The target is human Placenta-specific protein 9.

Target sequence: AEPFSPPRGDSAQSTACDRHMAVQRRLDVMEEMVEKTVDHLGTEVKGLLGLLEELAWNLPPGPFSPAPDLLGDGF

Starting minibinder: SERAMREEISRRALAIVARAVGDLPDPESRREGRALYRELQRVVAGGPLTRADIVEILRIIAAVFSLNARATPRWARKYRALARRAEAMIRKLW

Computed backbone of the complex, before any changes:
């Protein structure tokens, strides 16, 4: 047999604790989701940079100047 | 092939920027982020990617991560690190 009901009758502290734990749990989930999103972006950036490096070695120079002082080189 | 690689680079760059823009919390930041996304679309819609196009793609990526860093201070360190990686690649390509 169940020996007692949950302590709801004296549970103002318990109810506040339950609300605190629920809020904390939602905050933890939100933080974890954002952290995973930023970490995922890091993985995608690494992959893209690898492809860009490979492509750049196979491309002719573009129309822009590669250095800010190119005019000062005398070439 | 260069065409396949260009298409993959375009797809990945657009996806990265779109996700970063989707993470922006406020309407002003989102508007600025969408402008960067549209600029990226114009860069990748051109002819064969040039070295200048690659630099511009990297600048847009760094700009959107810098925007995320400003708009989400809690994660700013991580976003700035991503921006710096894109900027470092620009220097490497020179």
């Amino acid at each position: 047999a169940e020996p007692f009901s949950p302590p709801r009758g004296d549970s103002a502290q318990s109810t506040a604790c339950d609300r605190h734990m629920a809020v904390q749990r939602r905050l933890d989930v939100m933080e974890e989701m954002v952290e995973k999103t930023v970490d995922h972006l890091g993985t995608e950036v690494k992959g893209l940079l690898g492809l860009l490096e490979e492509l750049a070695w196979n491309l002719p120079p573009g129309p822009f100047s590669p250095a800010p002082d190119l005019l000062g080189d005398g070439f | 092939s260069e065409r396949a690689m260009r298409e993959e680079i375009s797809r990945r760059a657009l996806a990265i920027v779109a996700r970063a823009v989707g993470d922006l919390p406020d309407p002003e930041s989102r508007r600025e982020g969408r402008a960067l996304y549209r600029e990226l679309q114009r860069v990748v819609a051109g002819g064969p990617l040039t070295r200048a196009d690659i630099v511009e793609i990297l600048r847009i990526i760094a700009a959107v991560f810098s925007l995320n860093a400003r708009a989400t201070p809690r994660w700013a360190r991580k976003y700035r690190a991503l921006a710096r990686r894109a900027e470092a690649m620009i220097r490497k390509l020179w």

None of these binders has been made or assayed, so every structure and outcome is a prediction.

Round one is D23L+L49D+I54F. Binder D23, on helix 1, touches target T37, and I54, on helix 3, touches target L52, while the binder's loop residue L49 has no steady partner. The variant ranks better and becomes the parent sequence. L23 adds target V34, F54 adds target L55 and L59, and D49 only grazes that leucine. Wider nonpolar coverage probably helps, though the three changes cannot be separated.

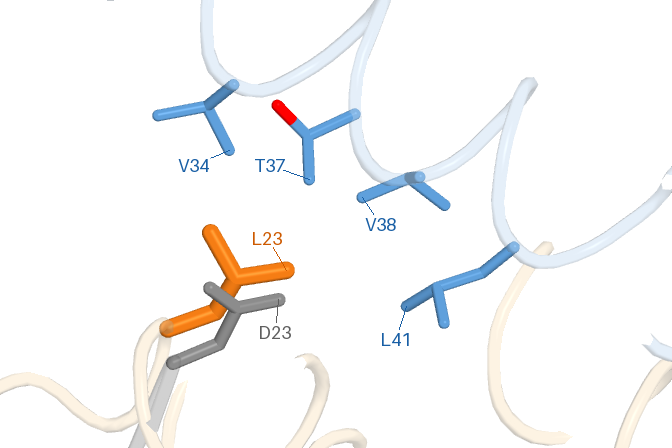
D23L, with the old side chain gray, the new one orange, and target V34, T37, V38 and L41 blue. The close-ups each come from a single predicted structure, whose polar contacts are dashed; the description keeps to bonds found in a majority of the models.

Next, K92R alters a helix 4 lysine that forms a salt bridge with target E53. The ranking hardly moves, so the parent sequence stays. Arginine keeps the bridge and lies against the glutamate, suggesting that either cation serves.

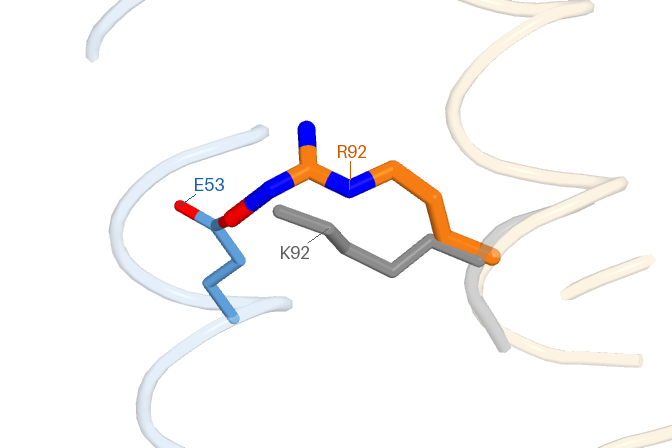
K92R beside target E53.

In E2K+L82T+R85Q, the outgoing residues touch target L55, V45 and K46, respectively. This ranks about level and is dropped. K2 reaches target L59 and hydrogen-bonds to the backbone of target N58, T82 keeps the valine contact, and Q85 removes a positive charge beside the lysine. Any relief from repulsion may be offset by a smaller, more polar residue at 82.

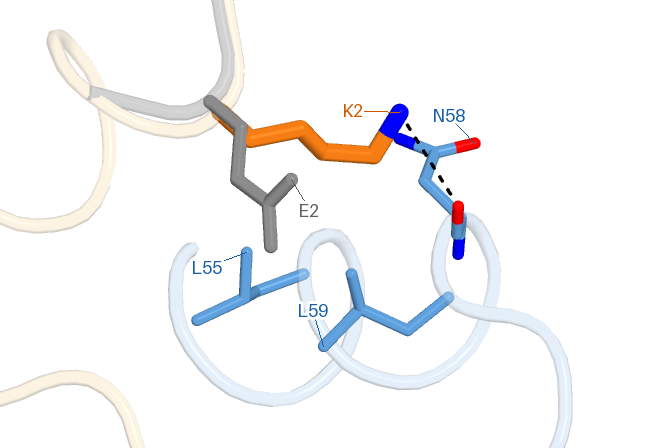
E2K near target L55, N58 and L59, with the old binder superposed on the new pose.

Round four tries M5Y+E8M+W75F. On helix 1, M5 meets target E54 and L55 and E8 meets target L51, while loop residue W75 covers target E31 and V34. The result ranks slightly worse and is set aside. Y5 joins M8 on target L51, and F75 shifts to target V34 and E35. Binder R6 and I9 both lose target L55, which might account for the small cost.

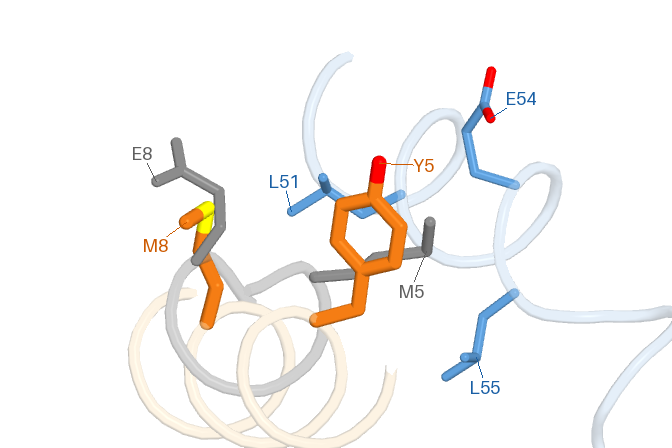
M5Y and E8M with target L51, E54 and L55.

Of the residues replaced in T72S+W75Q+A81E, only W75 steadily touches the target, at E31 and V34. There is no real change in rank, and the parent sequence stands. Q75 hydrogen-bonds to target E31 and contacts V38, while S72 and E81 remain unengaged. Position 75 seems not to need a ring.

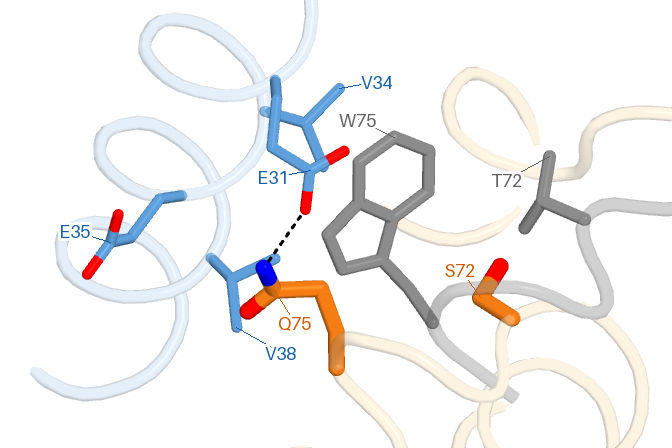
W75Q and T72S with target E31, V34, E35 and V38.

Round six is E8V+I16V+M89N. E8 rests on target L51, I16 on target E44, V45 and L48, and M89 on target L49, L52 and E53. It ranks much the same and is not kept. V8 skims its leucine, V16 trades target L48 for L41, and N89 hydrogen-bonds to the backbone of target L49. The new contacts may compensate for the lost bulk.

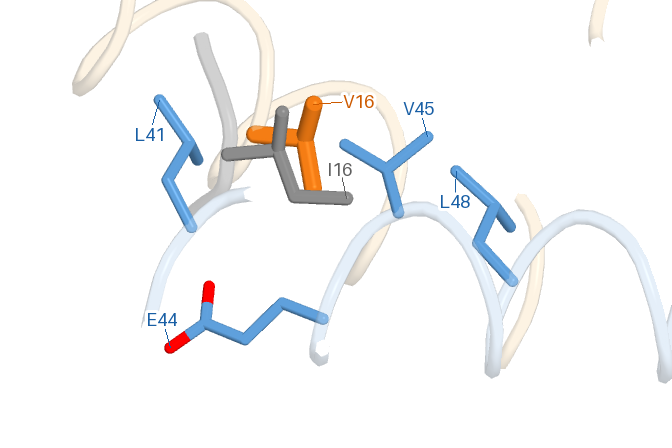
I16V among target L41, E44, V45 and L48.

I9S+R51F+R85E spans three helices. I9 sits among target L48, L51, L52 and L55, R51 hydrogen-bonds to the target backbone at A56, L59 and P60, and R85 adjoins target K46. The outcome is roughly a tie, leaving the parent sequence in place. S9 scarcely reaches the leucines, and F51 touches target A56 and L59 without those hydrogen bonds. E85 forms a salt bridge with the lysine, perhaps balancing the losses.

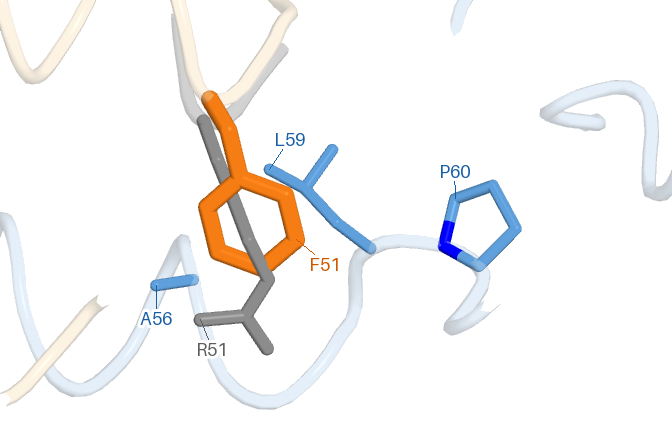
R51F near target A56, L59 and P60, with the old binder overlaid on the new pose.

In round eight, A20M replaces a helix 1 alanine that just brushes target L41. The rank is essentially unchanged, and alanine stays. Methionine makes fuller contact with the leucine, but binder R19 loses its hydrogen bond to target H40, so gains and losses may cancel.

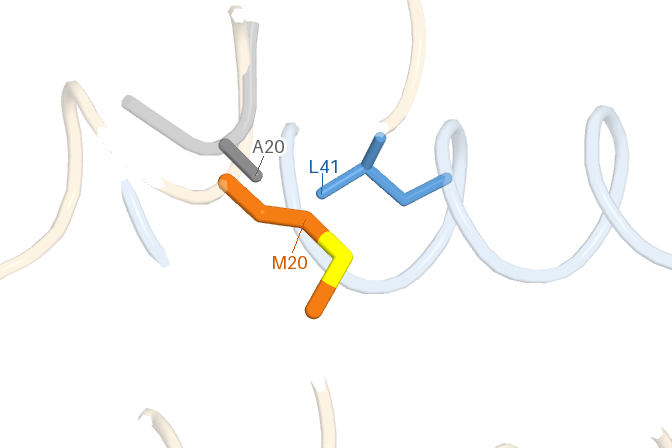
A20M beside target L41.

Then comes W75N+K78A+R85E. W75 touches target E31 and V34, K78 bridges to target E35 and D39 while lying on V38, and R85 faces target K46. It ranks on a par with the parent sequence, which is retained. N75 and A78 make only glancing contact, while E85 again pairs with the lysine, possibly making up for the lost bridges.

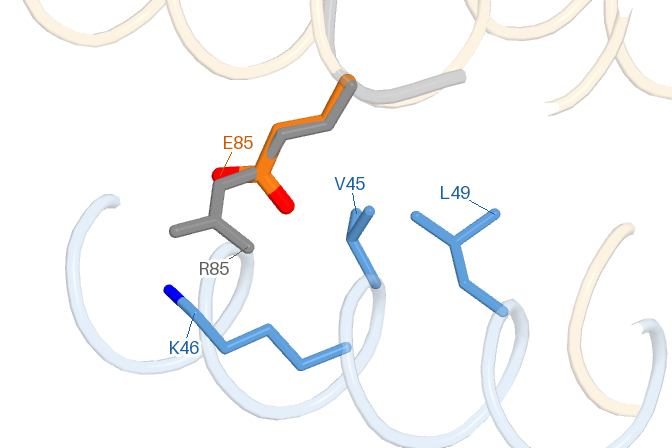
R85E with target V45, K46 and L49.

Round ten, F54V+L58M+R85Y, starts from F54 against target L52, L55 and L59, L58 against target L52, and R85 against target K46. It makes little difference to the rank and is not adopted. V54 exchanges target L59 for A56, and both M58 and Y85 add target L49. This nonpolar patch apparently accepts several arrangements.

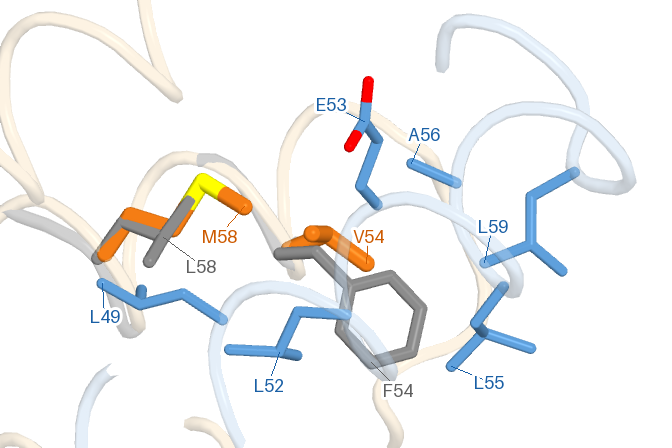
F54V and L58M with target L49, L52, E53, L55, A56 and L59, the old binder superposed on the new pose.

In I16Y+K78N+M89V, I16 initially contacts target E44, V45 and L48; K78, target E35, V38 and D39; and M89, target L49, L52 and E53. The combination ranks worse and is discarded. Y16 adds target L41 and a hydrogen bond to E44, but N78 loses both salt bridges and V89 both leucines. Earlier variants tolerate similar losses separately, so their sum, or tyrosine's bulk, may be responsible.

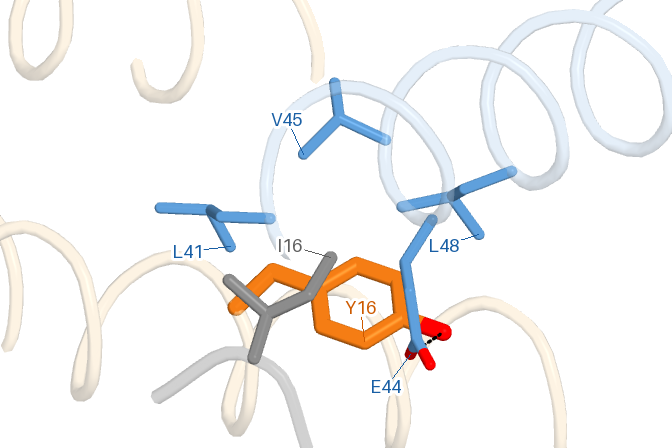
I16Y among target L41, E44, V45 and L48.

Round twelve makes one change, L82I, where the helix 4 leucine rests on target V45. It ranks slightly better and becomes the parent sequence. Isoleucine keeps that contact and adds target G42, while binder I61 and F65 pick up target L48 and L41, respectively. Branching near the backbone plausibly suits the shallow hollow that glycine leaves on a helix.

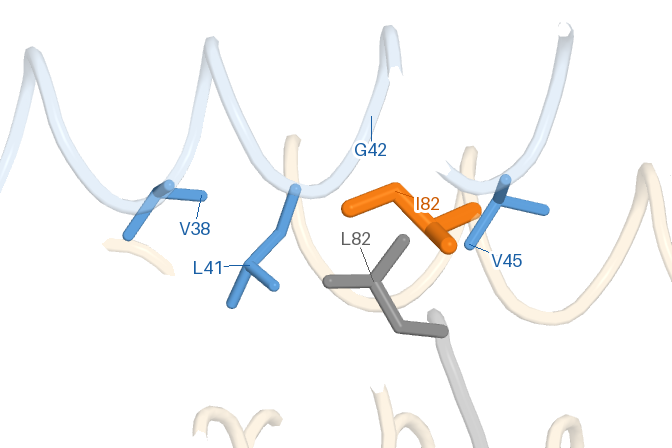
L82I with target V38, L41, G42 and V45.

A20V+F54M+R74H follows. A20 grazes target L41, F54 lies on target L52 and L55, and loop residue R74 bridges to target E31. The variant ranks about equal and goes no further. V20 contacts its leucine more fully, M54 adds target L59, and H74 hydrogen-bonds to the glutamate. These look like comparable ways of meeting the same surfaces.

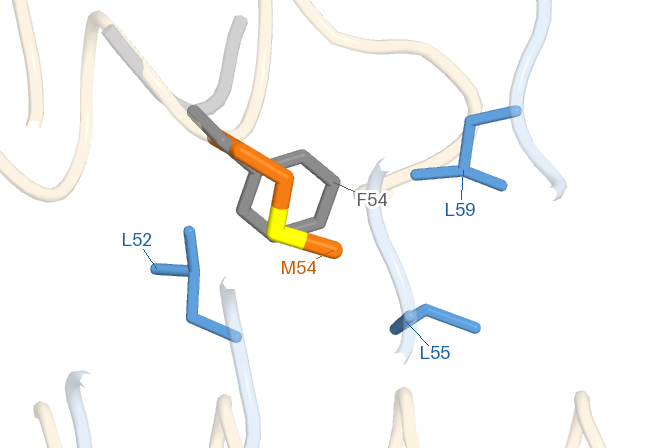
F54M with target L52, L55 and L59.

Round fourteen is E2S+Q41E+W75N. E2 touches target L55 and N58, W75 touches target V34 and E35, and Q41, on binder helix 2, has no steady target contact. Ranking slightly better, this becomes the parent sequence. S2 and N75 only brush the target, and E41 remains unengaged, so their contacts do not explain the gain. It may reflect adjustments elsewhere, including a new backbone hydrogen bond between binder A52 and target P61.

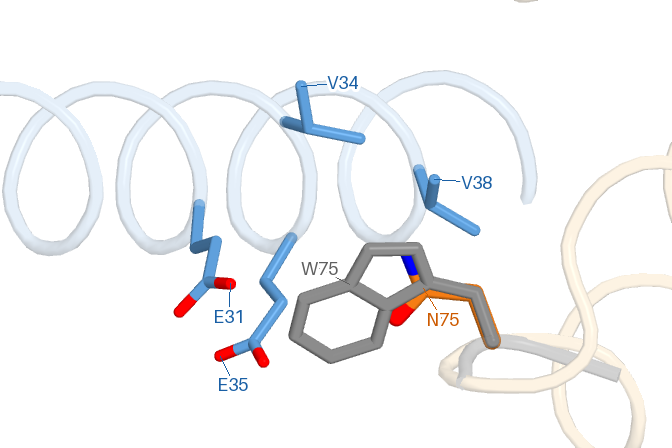
W75N with target E31, V34, E35 and V38.

In R6Y+L23Q+E87L, R6 starts against target L55 and L23 against target T37, while E87 has no steady partner. This ranks worse and is rejected. Y6 and Q23 keep the same partners and L87 gains none, but binder M5 loses target L51 and E54, and T50 loses target P60. Those losses or renewed polarity at 23 could matter, although no change is isolated.

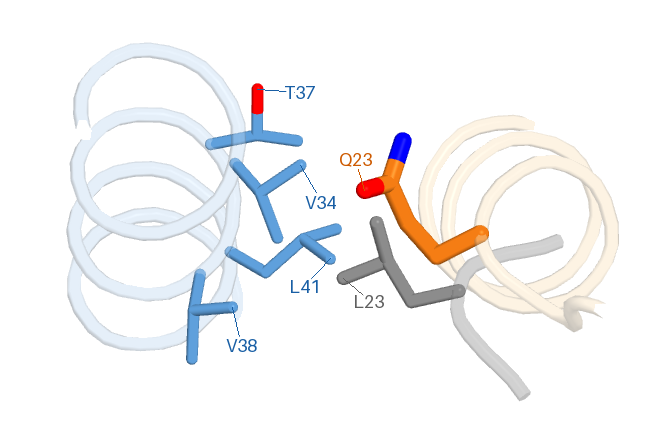
L23Q with target V34, T37, V38 and L41.

The best design overall comes from round fourteen and carries E2S+D23L+Q41E+L49D+I54F+W75N+L82I. It ranks far better than the start, with a moderately confident predicted interface.

Its sequence: SSRAMREEISRRALAIVARAVGLLPDPESRREGRALYRELERVVAGGPDTRADFVEILRIIAAVFSLNARATPRNARKYRAIARRAEAMIRKLW

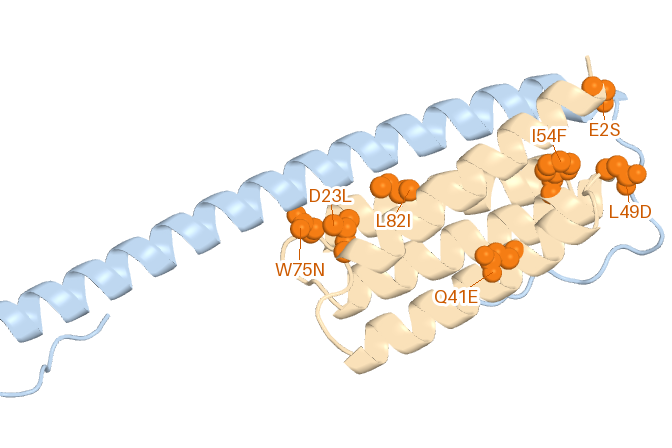
The final complex, target pale blue and binder pale orange, with side chains that differ from the start as orange spheres.

The predictions favor a binder that covers the target's nonpolar helical stripe, from V38 to L55. Binder M5, I9, I16, F54, L58, I61, F65, Y79, I82, M89 and L93 supply that surface. Isoleucine at 82 is the only individually demonstrated gain, and a slight one. Leucine appears preferable at 23, while 54 accepts several nonpolar shapes, both judged from grouped changes.

At the edges, binder R74, K78 and K92 pair with target E31, D39 and E53, and binder residues 50 to 52 engage the target loop, partly through backbone hydrogen bonds. Position 75 can be small and polar, and variants relieving the like-charge pairing at 85 bring no net gain. The predictions disfavor tyrosine at 16 together with shorter residues at 78 and 89, as well as the combinations that put tyrosine at 5 or 6, though none isolates the tyrosine as the cause.